# Substitutions in an antibody Fv against an Actinomycetota cytotoxin

The target was a cytotoxin from Actinomycetota: MPYKLVLAPSFKKAYAKLGKKEQAQVENKIRQLAIDPWHPSLRVKHIRASREFECSVNMDVRIAFKFEEGHLILLLDVDHHDALLRRRTRR

The starting Fv, with VH and VL each numbered sequentially, was: VH: QVQLVQSGAEVKKPGSSVKVSCKASGYTFTDYGIHWVRQAPGQGLEWIGVILPDYGTAAYNQKFKGRATITADKSTSTAYMELSSLRSEDTAVYYCARLLFDFDLPEDDIVVWGQGTLVTVSS VL: QIQLTQSPSSLSASVGDRVTITCSASSSVSSIYWYQQKPGKAPKAWIYKYSNLASGVPSRFSGSGSGTDYTLTISSLQPEDFATYYCQQSYSYPWTFGGGTKVEIK

Here is the predicted structure of the unmutated complex.
Amino acid sequence: MPYKLVLAPSFKKAYAKLGKKEQAQVENKIRQLAIDPWHPSLRVKHIRASREFECSVNMDVRIAFKFEEGHLILLLDVDHHDALLRRRTRR
Amino acid sequence: QVQLVQSGAEVKKPGSSVKVSCKASGYTFTDYGIHWVRQAPGQGLEWIGVILPDYGTAAYNQKFKGRATITADKSTSTAYMELSSLRSEDTAVYYCARLLFDFDLPEDDIVVWGQGTLVTVSS
Amino acid sequence: QIQLTQSPSSLSASVGDRVTITCSASSSVSSIYWYQQKPGKAPKAWIYKYSNLASGVPSRFSGSGSGTDYTLTISSLQPEDFATYYCQQSYSYPWTFGGGTKVEIK
Repeated sequence: MPYKLVLAPSFKKAYAKLGKKEQAQVENKIRQLAIDPWHPSLRVKHIRASREFECSVNMDVRIAFKFEEGHLILLLDVDHHDALLRRRTRR
Repeated sequence: QVQLVQSGAEVKKPGSSVKVSCKASGYTFTDYGIHWVRQAPGQGLEWIGVILPDYGTAAYNQKFKGRATITADKSTSTAYMELSSLRSEDTAVYYCARLLFDFDLPEDDIVVWGQGTLVTVSS
Repeated sequence: QIQLTQSPSSLSASVGDRVTITCSASSSVSSIYWYQQKPGKAPKAWIYKYSNLASGVPSRFSGSGSGTDYTLTISSLQPEDFATYYCQQSYSYPWTFGGGTKVEIK
């Protein structure tokens, strides 16, 4: 059963800063997350010291998300890998 | 100029199968899902399911699970919908479409419909 | 699954009339899409994200709503507006359409 996706304000803000090609790639990946987050091509990985996960959009761009009650995925952030990890792991 | 061009009309007998094709052009085929929607004569629109071509992953309306098979061929930029065990109530125009997911962020016109394929099921 | 109930199912109105079509969802949705369909043609995107007009849609069309209740309004009906209008939700699976509202010009 596909997951319900909820986009956090932080995700929407970060997404709006991406170029159109990257936006299309992000949209394609979040459609796949909704239908089956365990597909190997997403490369879902747990982010240490948190309940958050990341998946790959392309060679550089990643999405941060977490699972919530009610068969739900909350999209938290999207950025280039190094910038994303700085925000999601510590300040 | 994004286009979705479908295969031609078909006349089928009850109990047989039909496979409708949908060739995409004018965009990167693997960046978007292809949906299938049907419309019986004089009736409304009914969502059958979606294929994500990059992954080969499909999701179906439960009403059609077990009879509908949605696939995609990345090398030809073509999606397919096959419906088996046809009945007279399956007589409809079948559309492929790029549609908006609820979580899609609006900046461009994503929505594109194919011209439709009439499938007539009669004995 | 989320049911979308459109009202009215059909209407007949004169050129220049204000027309309002409603779409009620059986549970809350984040947004609604509207399509226009003329006989023998594929549906066209008309209003997306409940209020944003698709490219080329005349400004006499508008959309509004939230939660479960959404509307499409034509401020001054024109002869080219005769069509069937469908609402659609993509919030929950399976995706569903309203039953349609047929608009006829008298």

All structures and effects on binding were computed, and none was measured in an experiment.

## Trial 1: VH Leu52Ala

Alanine replaced VH Leu52, a CDR-H2 residue that lay against Arg31, Gln32 and Ile35 on a target helix. The model predicted greatly impaired binding. It gave no reliable placement for the variant, but a methyl group was probably too short to cover this surface.

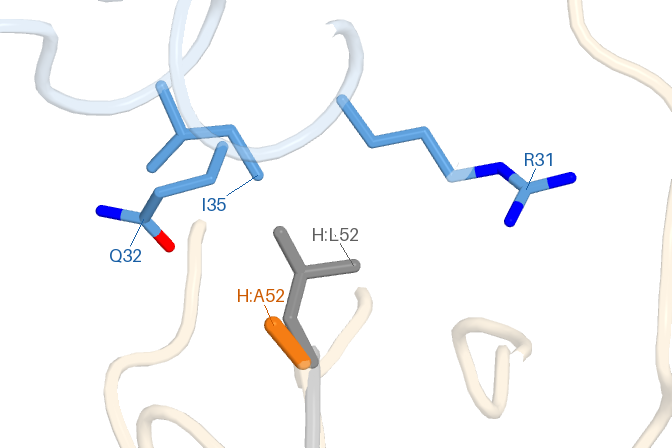
VH Leu52Ala is overlaid on the earlier design's pose, with the old side chain gray, the new one orange, and target Arg31, Gln32 and Ile35 blue. Throughout, dashed lines are the polar contacts of just the one model drawn; the text follows the consensus of the predictions, so the two can differ.

## Trial 2: VH Leu52Ile

The same helix-facing leucine was changed to its isomer, isoleucine. This variant was predicted to bind worse than the starting design. Its contacts were uncertain, although branching nearer the backbone may have spoiled the fit.

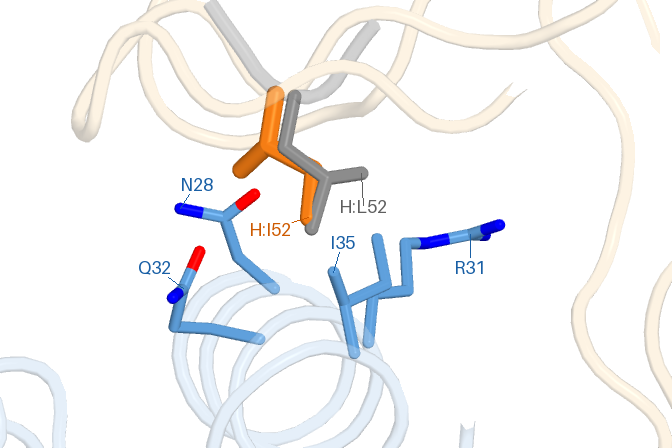
VH Leu52Ile is shown with target Asn28, Arg31, Gln32 and Ile35.

## Trial 3: VH Thr57Phe

Phenylalanine replaced VH Thr57 in CDR-H2, which hydrogen-bonded to target Gln32 and rested against Gln32 and Ile35. Introduced into the running best, it produced a large loss in predicted binding. No dependable pose emerged; the missing hydroxyl and the added bulk were both plausible causes.

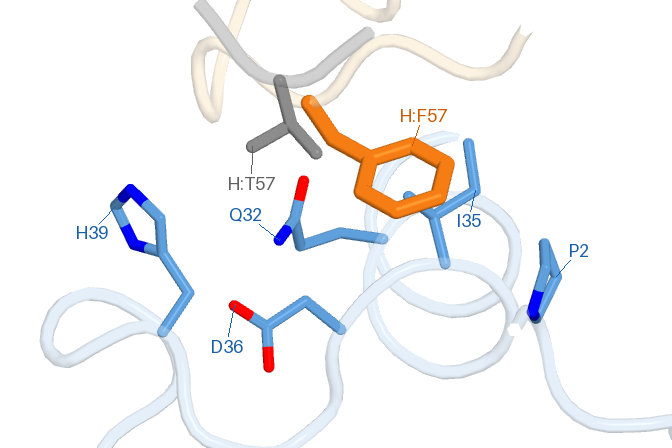
VH Thr57Phe is overlaid on the earlier pose beside target Gln32, Ile35 and His39.

## Trial 4: VH Tyr55Lys

VH Tyr55 in CDR-H2 hydrogen-bonded to target Lys29 and touched Gln32, His39 and Ser41. With lysine in its place, the model indicated impaired binding. The new contacts were unresolved, but lysine lacked the flat ring and might have been repelled by target Lys29.

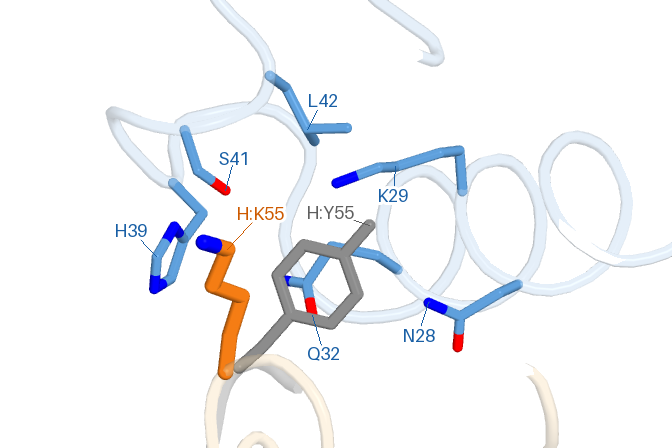
VH Tyr55Lys is shown with target Lys29, Gln32, His39 and Ser41.

## Trial 5: VL Tyr93Leu

Leucine replaced VL Tyr93 in CDR-L3, which leaned on Pro2 in a target loop. The variant was expected to bind worse. Its placement was uncertain, but aromatic rings often stack well on proline, and leucine may have been a poorer partner.

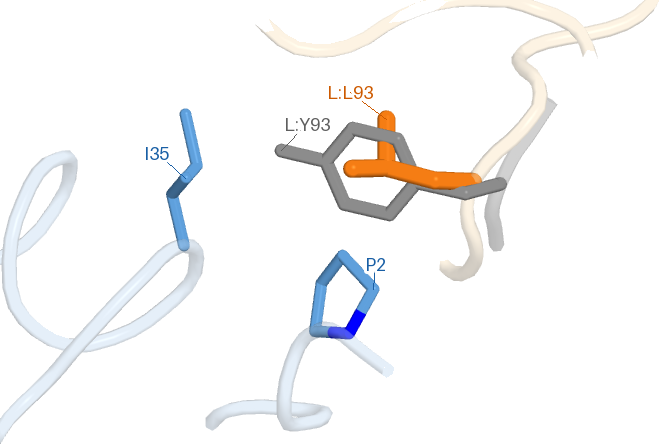
VL Tyr93Leu is shown with target Pro2 and Ile35.

## Trial 6: VH Thr57His

VH Thr57, in contact with target Gln32 and Ile35, was changed to histidine. The substitution produced a large loss in computed binding and no trustworthy pose. Because histidine can form hydrogen bonds yet fared as badly as phenylalanine, the site probably had little room for a ring.

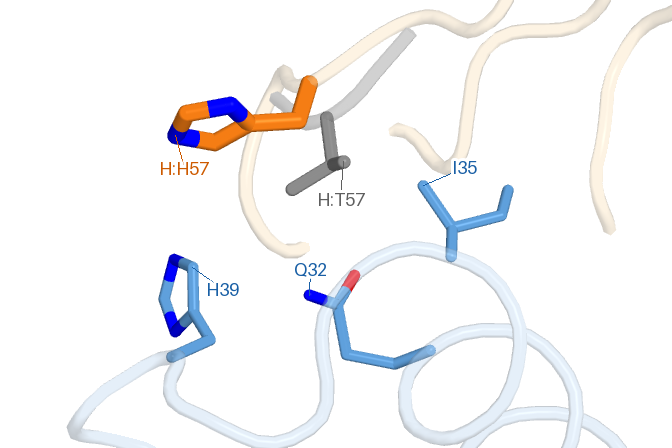
VH Thr57His is overlaid on the earlier pose beside target Gln32, Ile35 and His39.

## Trial 7: VH Asp31Leu

Leucine replaced VH Asp31 in CDR-H1, whose contact was a backbone hydrogen bond to target Arg31. The model predicted improved binding, and the variant became the running best. Leucine kept that bond and also settled against target Asn28. A backbone bond need not depend on the side chain, so the substitution probably added buried surface at little cost.

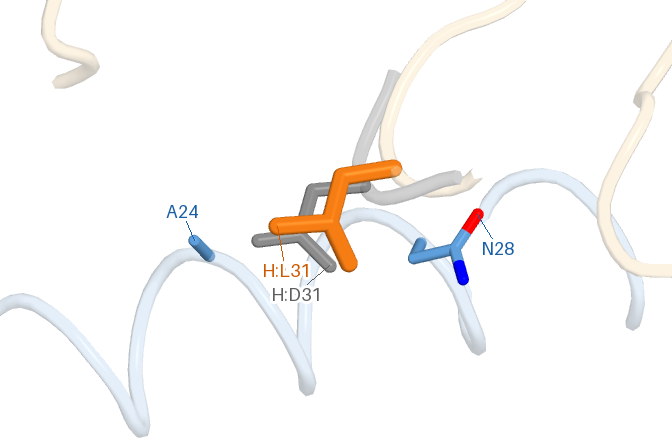
VH Asp31Leu is shown with target Ala24 and Asn28.

## Trial 8: VH Ala58Trp

In the design now carrying VH Leu31, tryptophan replaced VH Ala58, a CDR-H2 residue that only grazed target Ile35. The variant was predicted to bind far worse. It could not be placed reliably; the large indole may have collided with the helix or distorted the binder's loop.

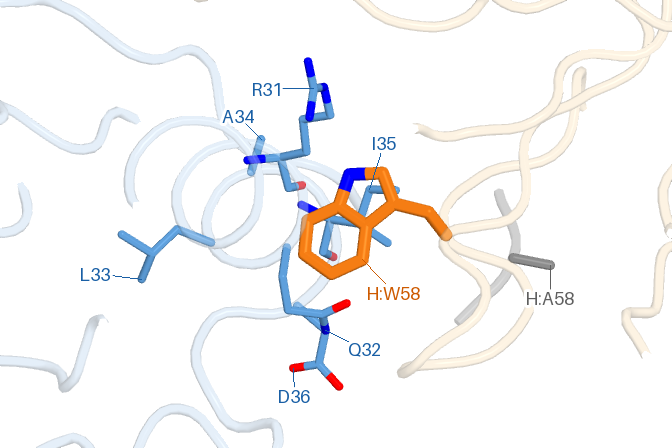
VH Ala58Trp is overlaid on the earlier pose beside target residues Arg31 through Asp36.

## Trial 9: VH Tyr55Arg

In the running best, VH Tyr55 touched target Gln32, His39 and Ser41, with a backbone hydrogen bond to His39. Introducing arginine produced a large loss in predicted binding. The geometry remained unclear, but together with the lysine result this suggested that a flexible cation was ill suited to the surface near target Lys29.

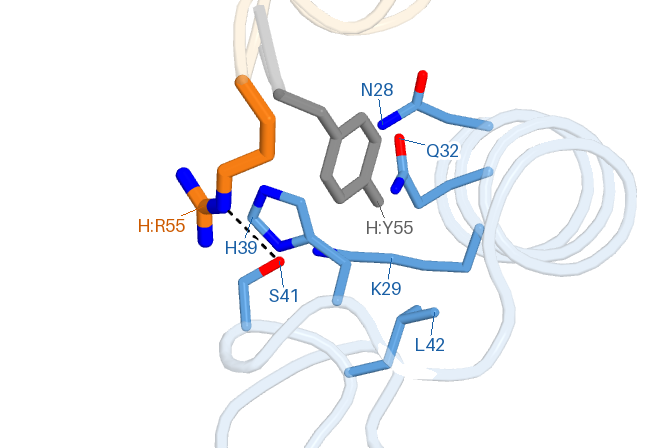
VH Tyr55Arg is shown with target Lys29, Gln32, His39 and Ser41.

## Trial 10: VH Leu52Phe

Phenylalanine replaced VH Leu52, which still lay against target Arg31, Gln32 and Ile35. The model indicated severely impaired binding and gave no firm pose. Smaller, differently branched and larger side chains had all fared worse, implying a close match to the shape of leucine.

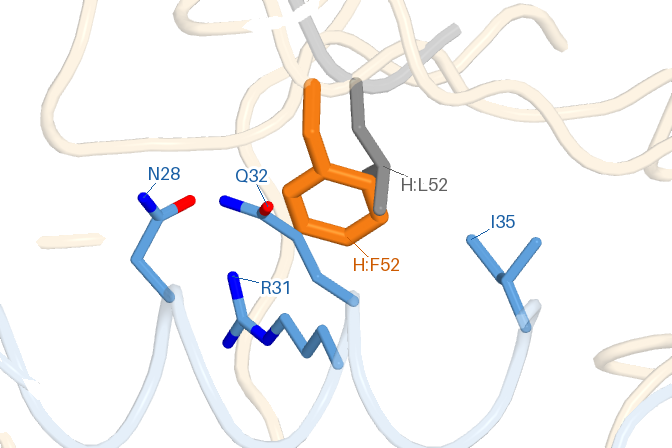
VH Leu52Phe is shown with target Asn28, Arg31, Gln32 and Ile35.

## Trial 11: VH Phe101Glu

Glutamate replaced VH Phe101 in CDR-H3, which rested against target Ile30 and Arg31. The variant was expected to bind far worse. Its contacts could not be assigned. Although glutamate could in principle pair with arginine, nonpolar contact with Ile30 and the Arg31 side chain probably mattered more.

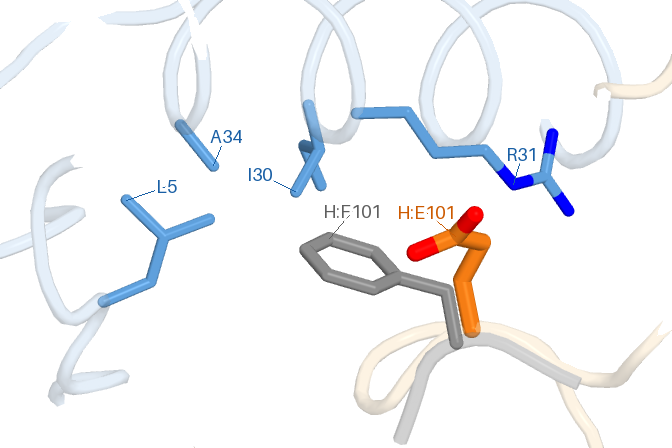
VH Phe101Glu is overlaid on the earlier pose beside target Leu5, Ile30, Arg31 and Ala34.

## Trial 12: VL Tyr93Arg

VL Tyr93, the partner of target Pro2, was changed to arginine. This produced a large loss in modeled binding, and the pose was uncertain. Leucine had cost less in the starting design, so placing a charge here may have compounded the loss of the ring.

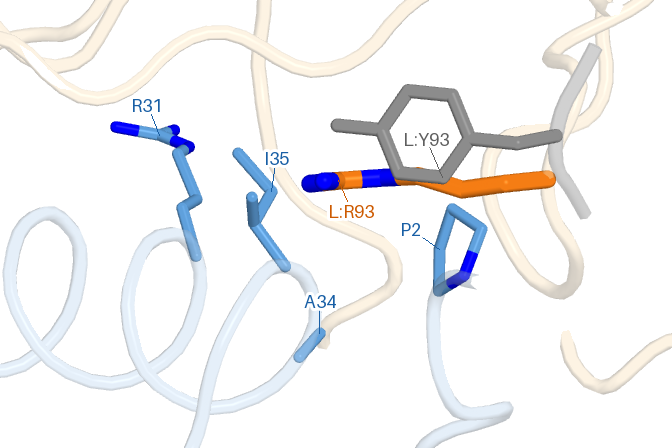
VL Tyr93Arg is shown with target Pro2, Arg31, Ala34 and Ile35.

## Trial 13: VH Leu105Met

Methionine replaced VH Leu105 in CDR-H3, which touched target Leu7, Lys12 and Tyr15. The model predicted essentially unaltered binding, and leucine was retained. Methionine stayed against Tyr15, lost the Leu7 and Lys12 contacts, and made a backbone hydrogen bond to target Glu27. These changes may have roughly canceled.

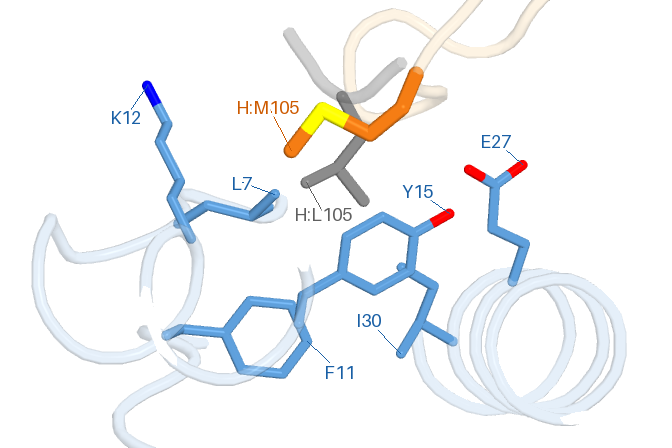
VH Leu105Met is shown with target Leu7, Lys12, Tyr15 and Glu27.

## Trial 14: VH Val50Leu

Leucine replaced VH Val50 in CDR-H2, which scarcely reached target Ile35. The variant was predicted to bind better and became the running best. Leucine made fuller contact with Ile35, suggesting that its extra carbon closed a small gap between hydrophobic side chains.

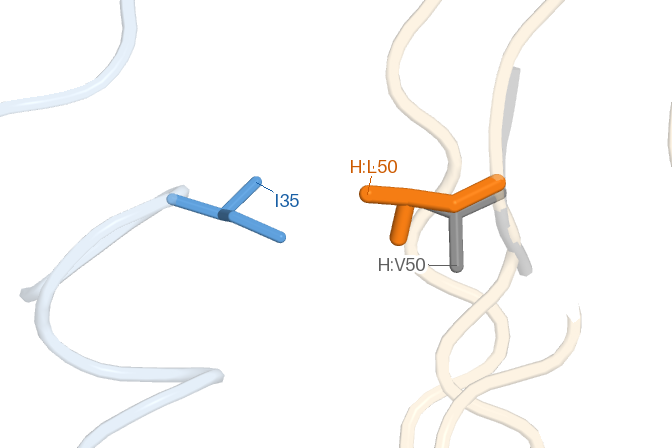
VH Val50Leu is shown with target Ile35.

## Trial 15: VH Tyr55Phe

Phenylalanine replaced VH Tyr55, which now touched target Asn28, Gln32 and His39 and made a backbone hydrogen bond to His39. Introduced into the running best, it produced a gain in predicted binding and was kept. It preserved those contacts and also lay against target Lys29. Tyrosine's initial hydrogen bond to Lys29 was already absent from the running best, so removing the hydroxyl may have let the ring sit closer without burying an unpaired polar group.

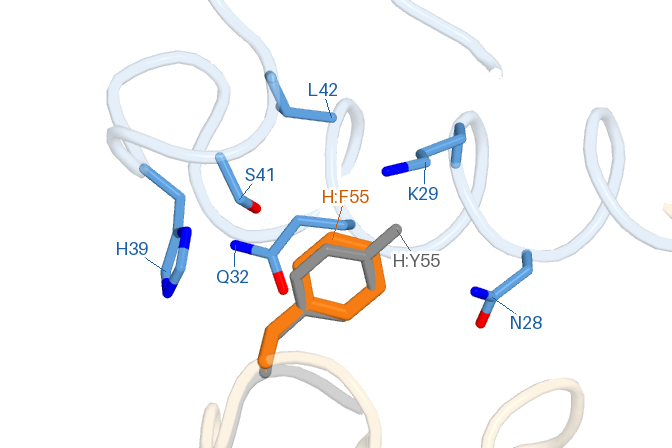
VH Tyr55Phe is shown with target Asn28, Lys29, Gln32 and His39.

## VH Asp31Leu/Val50Leu/Tyr55Phe

The best design of the series carried VH Asp31Leu/Val50Leu/Tyr55Phe with VL unchanged, and was predicted to bind far better than the start.

Its sequence was: VH: QVQLVQSGAEVKKPGSSVKVSCKASGYTFTLYGIHWVRQAPGQGLEWIGLILPDFGTAAYNQKFKGRATITADKSTSTAYMELSSLRSEDTAVYYCARLLFDFDLPEDDIVVWGQGTLVTVSS VL: QIQLTQSPSSLSASVGDRVTITCSASSSVSSIYWYQQKPGKAPKAWIYKYSNLASGVPSRFSGSGSGTDYTLTISSLQPEDFATYYCQQSYSYPWTFGGGTKVEIK

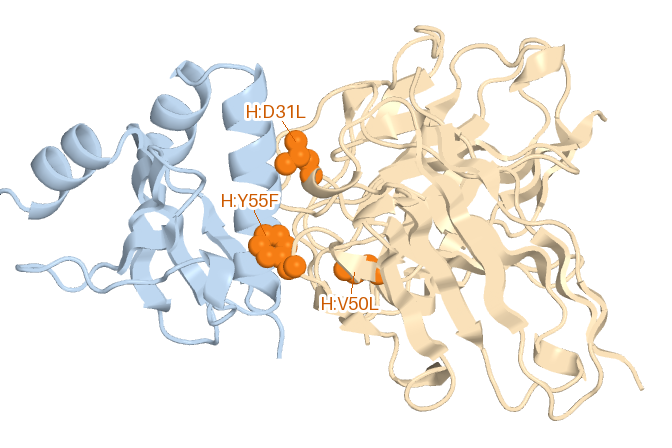
The whole final complex is shown with the target pale blue, the binder pale orange, and the side chains of VH Asp31Leu/Val50Leu/Tyr55Phe as orange spheres.

The confidently modeled interface centered on the target helix bearing Asn28, Arg31, Gln32 and Ile35. Along it, the predictions favored closely fitting nonpolar side chains: leucine at VH 31, 50 and 52, and phenylalanine at VH 55 and 101. They also favored the small, hydrogen-bonding threonine at VH 57 and the ring of VL Tyr93 against target Pro2. VH 105 accepted either leucine or methionine.

Other contacts were never varied, so their preferences remained unknown. These included VH Phe103 against target Leu5, Ile30, Arg31 and Ala34, the salt bridge from VH Asp104 to target Arg31, and VL Tyr91 against target Lys4.

The predictions argued against bulky rings at VH 52, 57 and 58, against shortening or rebranching VH Leu52, and against exchanging the aromatic residues at VH 55, VH 101 and VL 93 for the charged ones tried. They favored modest increases in nonpolar contact that preserved the existing fit to the helix.